Nanobody variants against a glutaredoxin domain-containing protein from Bacillaceae

The nanobody covered a surface of the target, a Bacillaceae glutaredoxin domain-containing protein, where hydrophobic strand residues lay beside a glutamate-bearing helix and the loop following it. All structures and binding outcomes described here were computed by a predictive model, and none was measured.

Target sequence: MGDHEVIVYTSENSSQCEKLLDQLSQWDINYKQCNVTEYKEYLNELQEAGIYGTPATFVDERVVLGTQLNKIKQALGIADQYQSYMSFDR

Starting nanobody: EVQLLESGGGEVQPGGSLRLSCAASGFTVSTSLMSWYRQAPGKQREWVSTIINDGDTLYAESVKGRFTISRDNAKNTLYLQMSSLRAEDTAVYYCAKLSFSKSKGPPATKSWGQGTLVTVKP

In silico complex, binder last:
């Protein structure tokens, strides 16, 4: 697992944000969640860069807008996994 | 140390064009979130354009279709190509590097250049 700093800006009641966070969890990625609904300063940070939507994912200093999971995967250095653990490896 | 140096400003007639440059050192432009801002006399500094690490670009509505942000990785330099300039584009233009780091807490940090003046004559 690469050693990346991962920050995800999210909104409450957003299915896109929920899907993204679920995927990060499936990839076993540690991340900091910045909830823009709870904390207006997080929203201000995004808007000062011209980013008006969530989710926005920062991997180190790279940003991926929306639910572009392939771009997030590439930024994290994750290879395609053809074999997820099922029940065979016990 | 992060350093940013803007250049290319000057006087231009309405409808004219200018290209601003921002020479960067102490970090890599192509892997950073880079932006242009501007500050007109008596106004707050406002966001103009952003280029992100994968090359996608974002523009303030007031400049869409007239300004183009770009970068040259070999020169570690950020650009703003301005065309169809208007009097309201008169401002000091700043480039900035934005850093989003969880080790620093919630607010992102910005590193600024000294700015370059663009004057669009009436």
């Amino acid at each position: 697992m690469g050693d990346h700093e991962v920050i995800v800006y999210t909104s409450e009641n957003s299915s896109q944000c929920e899907k993204l966070l679920d995927q990060l969890s499936q990839w076993d990625i540690n991340y900091k969640q910045c909830n823009v609904t709870e904390y207006k300063e997080y929203l201000n940070e995004l808007q000062e860069a011209g980013i008006y939507g969530t989710p926005a994912t920062f991997v180190d200093e790279r940003v991926v807008l929306g639910t572009q999971l392939n771009k997030i995967k590439q930024a994290l250095g994750i290879a395609d996994q053809y074999q997820s653990y099922m029940s065979f490896d016990r | 140390e992060v350093q940013l140096l803007e250049s290319g400003g000057g006087e231009v007639q309405p409808g004219g064009s200018l290209r601003l440059s921002c020479a960067a050192s102490g970090f890599t432009v192509s892997t950073s979130l880079m932006s242009w801002y501007r500050q007109a006399p008596g106004k707050q500094r406002e966001w103009v354009s952003t280029i992100i690490n994968d090359g996608d670009t974002l523009y303030a509505e007031s400049v869409k279709g007239r300004f183009t942000i770009s970068r040259d990785n070999a020169k570690n330099t950020l650009y703003l190509q301005m065309s169809s300039l208007r009097a309201e584009d008169t401002a000091v233009y700043y480039c900035a590097k934005l850093s989003f780091s969880k080790s620093k807490g919630p607010p992102a940090t910005k590193s600024w250049g000294q700015g370059t003046l663009v004057t669009v004559k009436p």

Numbering runs sequentially along each chain, without an antibody scheme, and residues belong to the binder unless labelled as the target's. Initially, framework Tyr37, Trp47 and Thr50 met target Glu48 to Gly50, CDR1 and CDR2 converged on target Val63, and CDR3 stretched between target Glu5 and Ala49. Each variant was built on the running best and compared with it.

1. The first variant carried p.Ser32Lys + p.Asn53Pro + p.Leu58Lys + p.Lys102Arg. Ser32 had no stable partner, Asn53 hydrogen-bonded to the target Val63 backbone, Leu58 touched target Leu65, and Lys102 met target Glu5. The set was predicted to diminish binding greatly. No reliable pose emerged, and no single edit could be blamed.

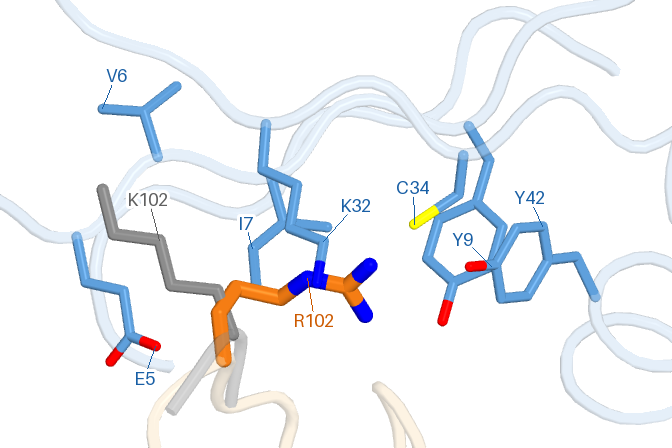
The p.Lys102Arg site near target Glu5, Ile7 and Tyr9, with the old side chain gray, the new orange and target residues blue. Throughout, dashed lines are the polar contacts of just the one model drawn; the text goes by what most predictions agree on, which may be fewer bonds.

2. In p.Ala108Val, a CDR3 alanine that grazed target Glu45 was enlarged. This was predicted to diminish binding. Valine gained no closer contact, and Phe100 left target Tyr9, suggesting that the branched side chain disturbed the loop.

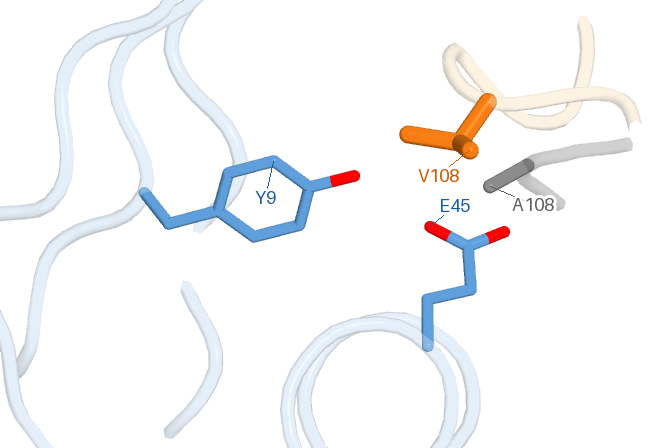
The p.Ala108Val site with target Tyr9 and Glu45.

3. The edit p.Pro106Val replaced a CDR3 proline that brushed target Tyr9, Lys32, Tyr42 and Glu45. It was predicted to boost binding and was carried forward. Valine had no lasting contact, but Phe100 reached target Leu46, while Lys102 gained a hydrogen bond to target Tyr9 and a salt bridge to target Glu45. Removing the ring probably let these neighbours settle.

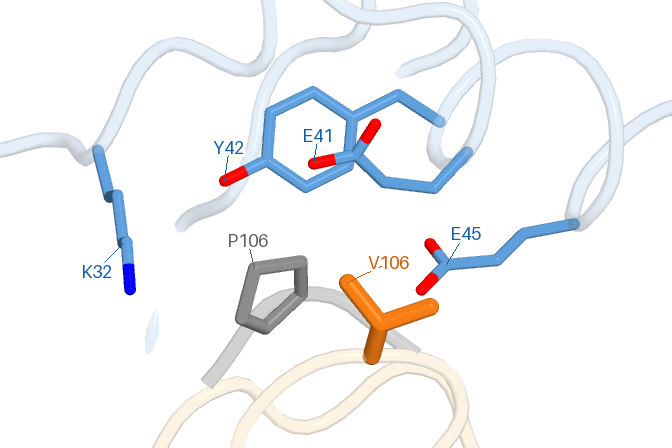
The p.Pro106Val site with target Lys32, Tyr42 and Glu45.

4. With p.Gly105Lys, a CDR3 glycine lacking a stable partner acquired a charged side chain. The prediction was diminished binding. Lysine found no partner either, and the pose shifted, breaking the hydrogen bonds from Tyr37 and Thr50 to the backbone of target Glu48 and Ala49. Glycine may permit a turn that lysine resists.

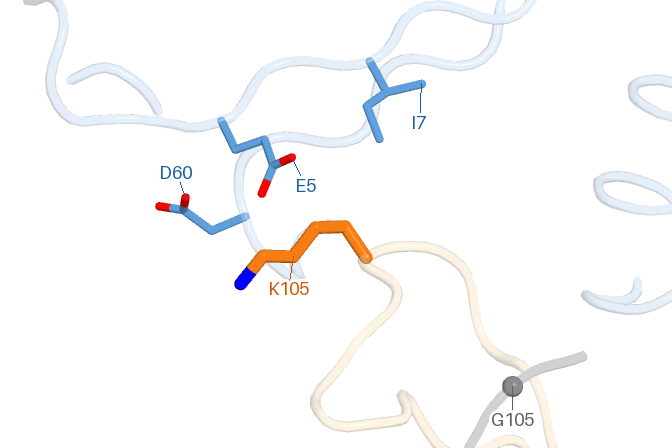
The p.Gly105Lys site near target Glu5, Ile7 and Asp60, with the old binder overlaid on the new pose.

5. CDR2 Asp54 formed a salt bridge with target Lys71 before p.Asp54Ser, which was predicted to diminish binding. Serine made no steady contact, and Phe100 lost target Leu46. The missing charge pair was the likeliest cause.

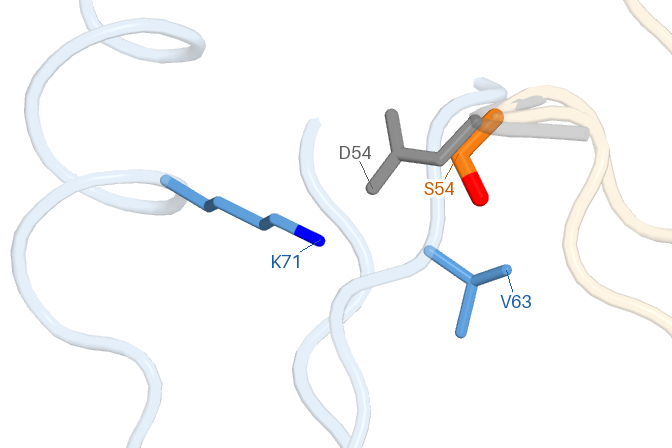
The p.Asp54Ser site with target Val63 and Lys71.

6. In CDR1, p.Leu33Phe replaced a leucine resting against target Val63. Predicted binding diminished sharply. The complex could not be placed with confidence, so contacts offered no explanation, although the ring may have been too bulky.

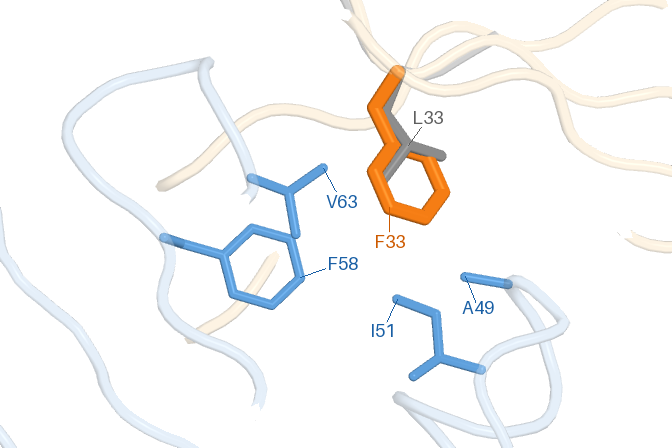
The p.Leu33Phe site with target Ala49, Phe58 and Val63.

7. The edit p.Phe100Val shrank a CDR3 side chain that lay against target Tyr9, Glu45, Leu46, Ala49 and Phe58. It was predicted to diminish binding greatly. Valine retained only target Phe58, and Ser101 and Lys102 lost hydrogen bonds. An aromatic ring probably spanned this largely hydrophobic patch and steadied the loop as valine could not.

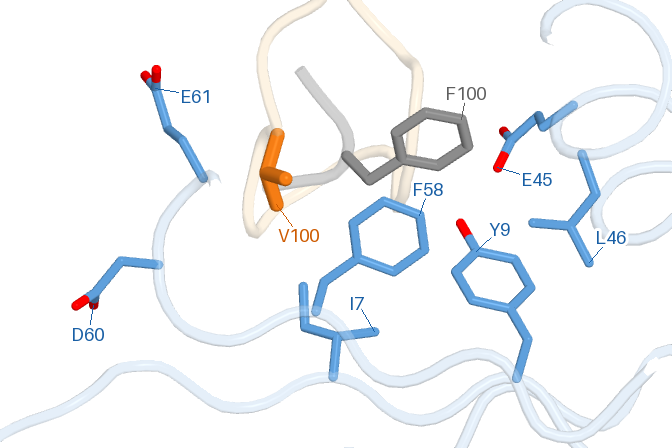
The p.Phe100Val site with target Tyr9, Leu46 and Phe58.

8. Before p.Lys102Ser, the lysine touched target Ile7 and Lys32, bonded to target Tyr9 and Glu45, and held target Glu5 through its own backbone. The edit was predicted to diminish binding. Serine only skimmed target Glu5 and Ile7, apparently too short to cross the site, and Phe100 lost contacts too.

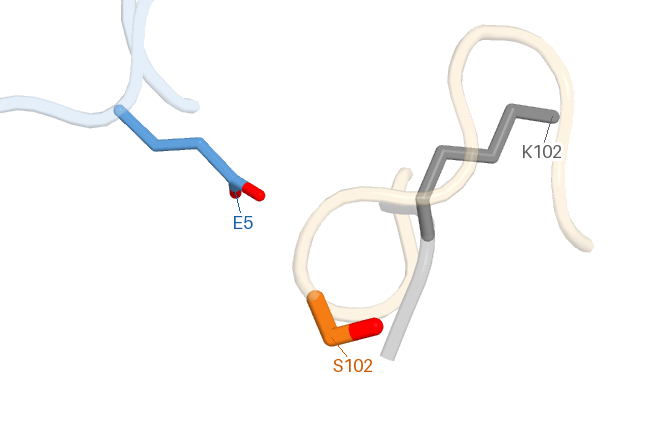
The p.Lys102Ser site near target Glu5, with the old binder overlaid on the new pose.

9. CDR3 Pro107, in light contact with target Glu45, was exchanged in p.Pro107Leu. Diminished binding was predicted. Leucine leaned on target Glu45 and Glu48, but Phe100 withdrew from target Tyr9, Glu45 and Leu46, a loss that probably outweighed the local gain.

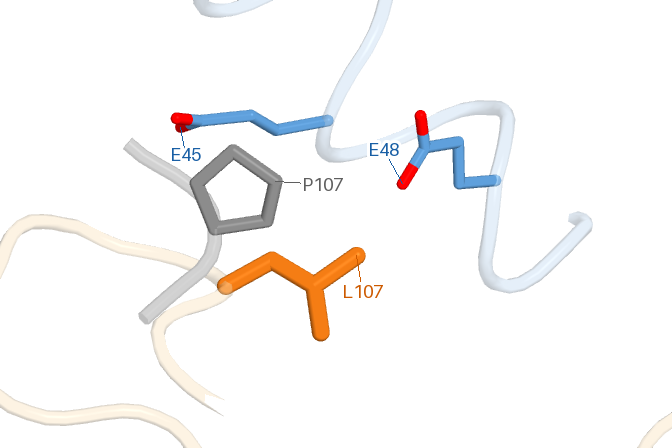
The p.Pro107Leu site with target Glu45 and Glu48.

10. A neutral amide replaced the lysine linking target Tyr9 and Glu45 in p.Lys102Gln. This was predicted to diminish binding. Glutamine merely grazed target Glu5, seemingly supplying neither lysine's charge pairing nor its nonpolar contact with target Ile7.

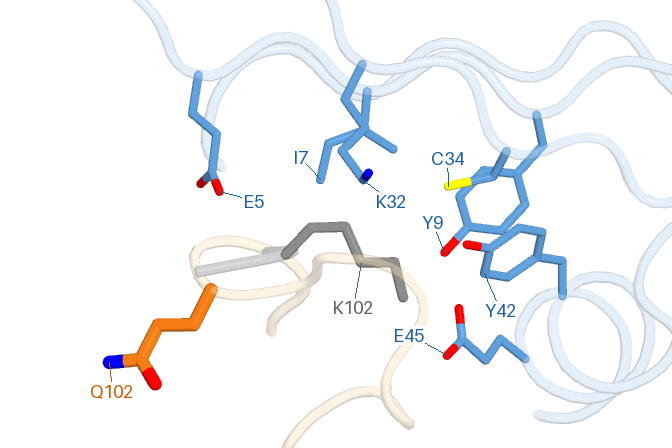
The p.Lys102Gln site with target Glu5, Tyr9 and Glu45.

11. The edit p.Ser101Thr added a methyl group to a CDR3 serine hydrogen-bonded to target Glu5. Binding was predicted to diminish. Threonine lost that bond and sat loosely by target Glu5, Ile7, Asp60 and Glu61, while Lys102 released target Tyr9 and Lys32. Branching may have misaligned this segment.

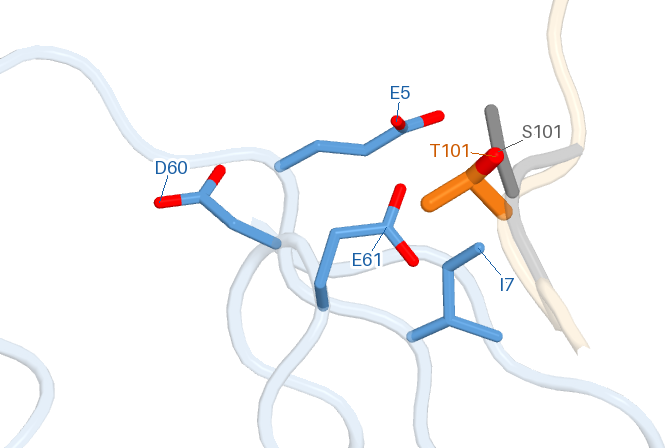
The p.Ser101Thr site with target Glu5, Asp60 and Glu61.

12. In p.Pro107Gln, the proline skimming target Glu45 became a flexible polar residue. The change was predicted to diminish binding. Glutamine settled against target Glu45, but Phe100 lost target Glu45, Leu46 and Ala49. In this version of the loop, proline seemed to help position the aromatic ring.

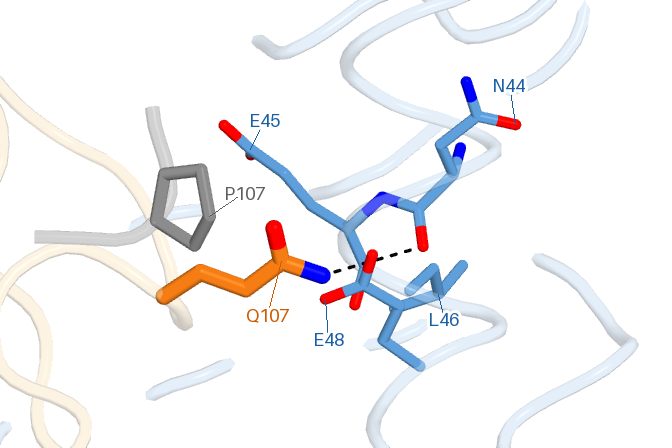
The p.Pro107Gln site with target Glu45, Leu46 and Glu48.

13. CDR2 Asn53, which touched target Arg62 and hydrogen-bonded to the target Val63 backbone, was lengthened by p.Asn53Gln. A predicted boost in binding made this the running best. Glutamine kept both contacts and also bonded to the backbone of target Glu61, a residue that Ser99 and the Phe100 backbone now engaged too. The extra methylene probably extended the amide's reach along the strand.

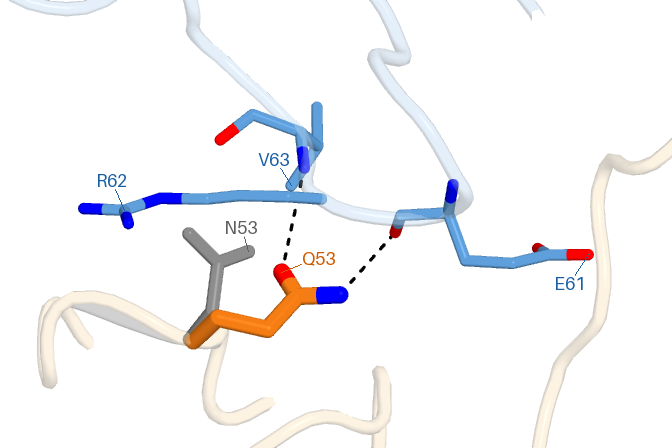
The p.Asn53Gln site with target Glu61, Arg62 and Val63.

14. The edit p.Pro107Asn substituted a short amide for the proline lying loosely by target Glu45. It was predicted to diminish binding severely. Asparagine was no better engaged, Phe100 lost target Leu46 and Glu61, and Lys102 lost target Tyr9. The loop apparently gave up proline's restraint with little in return.

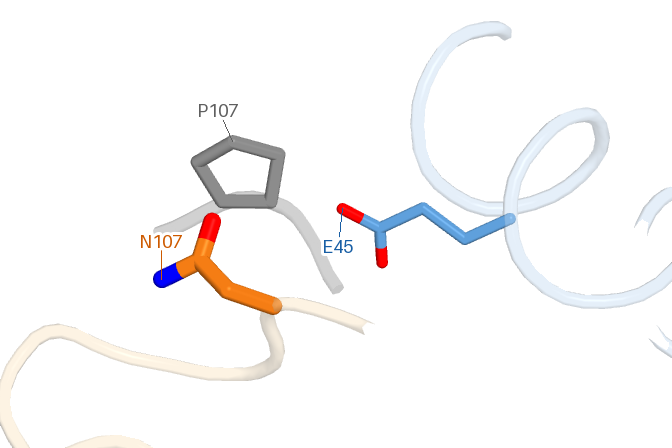
The p.Pro107Asn site with target Glu45.

15. With Gln53 in place and Gly105 still without a partner, p.Gly105Lys was repeated. Modelled binding diminished. Lysine now reached target Glu5 and Ile7, yet the pose moved again and the same framework hydrogen bonds broke, consistent with a structural role for glycine.

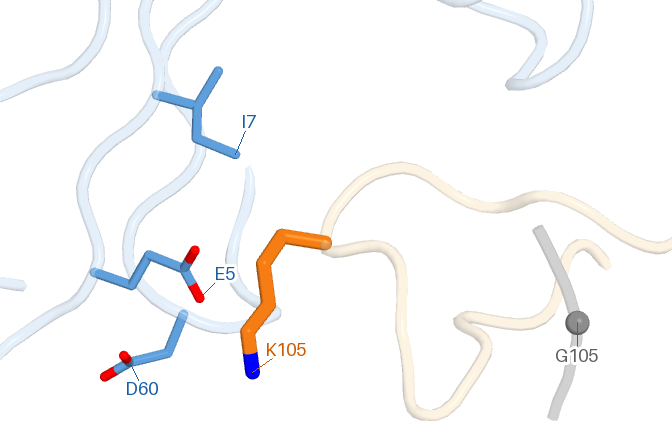
The p.Gly105Lys site near target Glu5 and Ile7, with the old binder overlaid on the new pose.

16. In p.Lys102Ile, a branched hydrocarbon replaced the lysine that contacted target Glu5, Ile7, Tyr9, Lys32 and Glu45. Greatly diminished binding was predicted. Isoleucine stayed against target Ile7 and Lys32 but made no polar bonds, and Phe100 lost target Glu45 and Leu46. Losing lysine's bonds without replacement was probably costly.

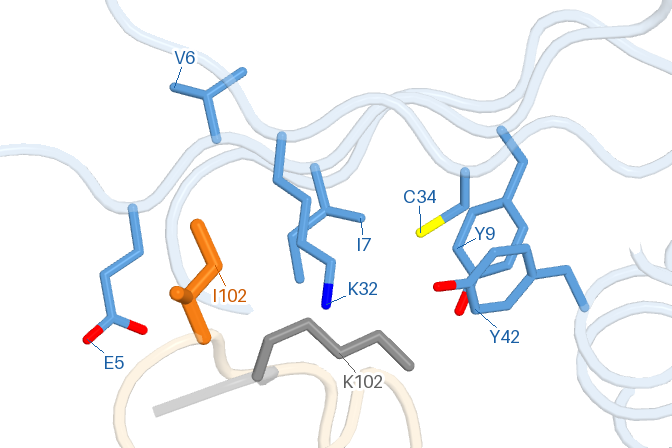
The p.Lys102Ile site with target Ile7, Tyr9 and Lys32.

17. This variant combined p.Leu33Ile + p.Lys102Leu + p.Pro107Asn + p.Ala108Met. Leu33 had brushed target Phe58 and Val63, and Lys102 had bonded to target Glu5, Tyr9 and Glu45, the last also grazed by Pro107 and held by Ala108. The combination was predicted to boost binding and became the running best. Ile33 fitted against target Phe58 and Val63, and Leu102 against target Glu5, Ile7 and Lys32. Asn107 hydrogen-bonded to target Tyr9, Lys32 and Glu45, Met108 extended to target Glu48, and the Ser103 and Gly105 backbones engaged target Lys32, although Phe100 lost target Glu45 and Leu46. Asn107, unfavorable alone, may have inherited the polar site that lysine vacated, but no edit could be credited individually.

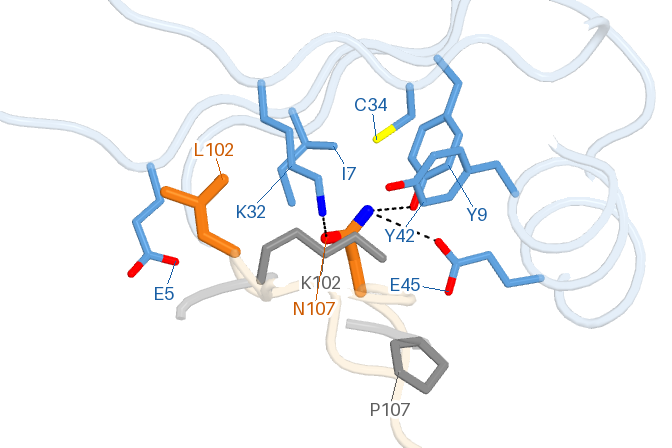
The p.Lys102Leu + p.Pro107Asn sites with target Ile7, Tyr9, Lys32 and Glu45.

18. Next came p.Gln53Tyr + p.Leu102Tyr + p.Val106Ile + p.Asn107Val. Gln53 had bonded to the backbone of target Glu61 and Val63, Leu102 had covered target Glu5, Ile7 and Lys32, Val106 had touched target Glu41 and Glu45, and Asn107 had bonded to target Tyr9, Lys32 and Glu45. Together the edits were predicted to diminish binding greatly. Tyr53 kept only target Arg62, Tyr102 lost target Lys32, Ile106 moved to target Ile7, Tyr9 and Cys34, and Val107 scarcely reached target Glu45. Losing both amides' hydrogen bonds was a plausible cause, though the effects were not separated.

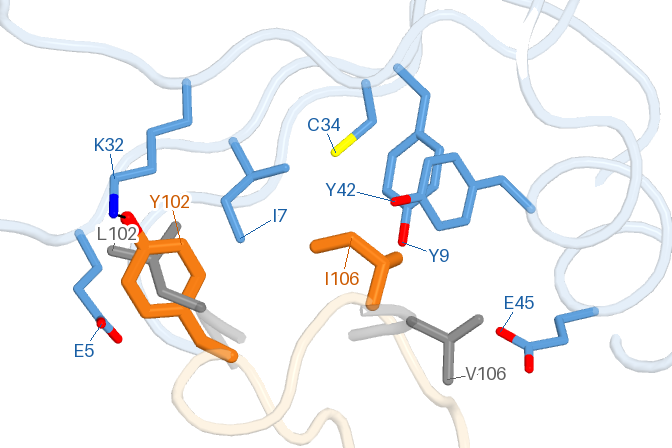
The p.Leu102Tyr + p.Val106Ile sites with target Ile7, Tyr9 and Cys34.

The overall best was variant 17, whose accumulated edits, p.Leu33Ile + p.Asn53Gln + p.Lys102Leu + p.Pro106Val + p.Pro107Asn + p.Ala108Met, were predicted to boost binding greatly over the start. Its interface was modelled with confidence.

Final nanobody: EVQLLESGGGEVQPGGSLRLSCAASGFTVSTSIMSWYRQAPGKQREWVSTIIQDGDTLYAESVKGRFTISRDNAKNTLYLQMSSLRAEDTAVYYCAKLSFSLSKGVNMTKSWGQGTLVTVKP

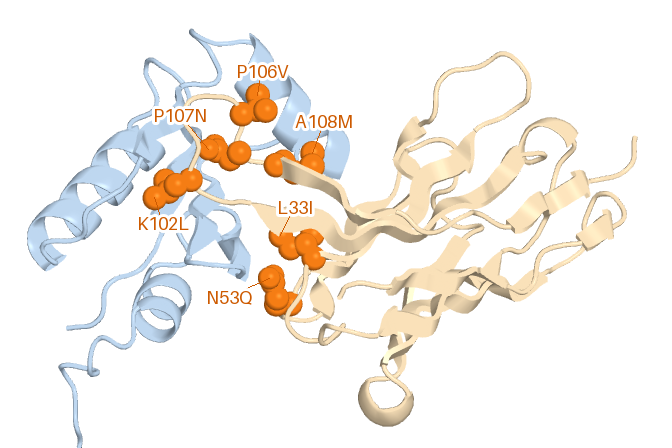
The final complex, with the target pale blue, the binder pale orange and side chains differing from the start as orange spheres.

Against this target, the predictions favored an aromatic Phe100 over target Tyr9 and Phe58, with an aliphatic residue at position 33 beside target Val63. Around that core, they favored Gln53 reaching the target backbone, an acidic Asp54 facing target Lys71, and a pose preserving the framework hydrogen bonds of Tyr37 and Thr50. Target Tyr9 and Glu45 appeared to need a polar partner: either Lys102 with Pro107 retained or, in the best design, Asn107 accompanied by Leu102 and Met108. Valine was preferred to proline at position 106. The predictions disfavored a ring at position 33, a small side chain at 100, lysine at 105, β-branching at 101 or 108, and changes to 102 or 107 made alone.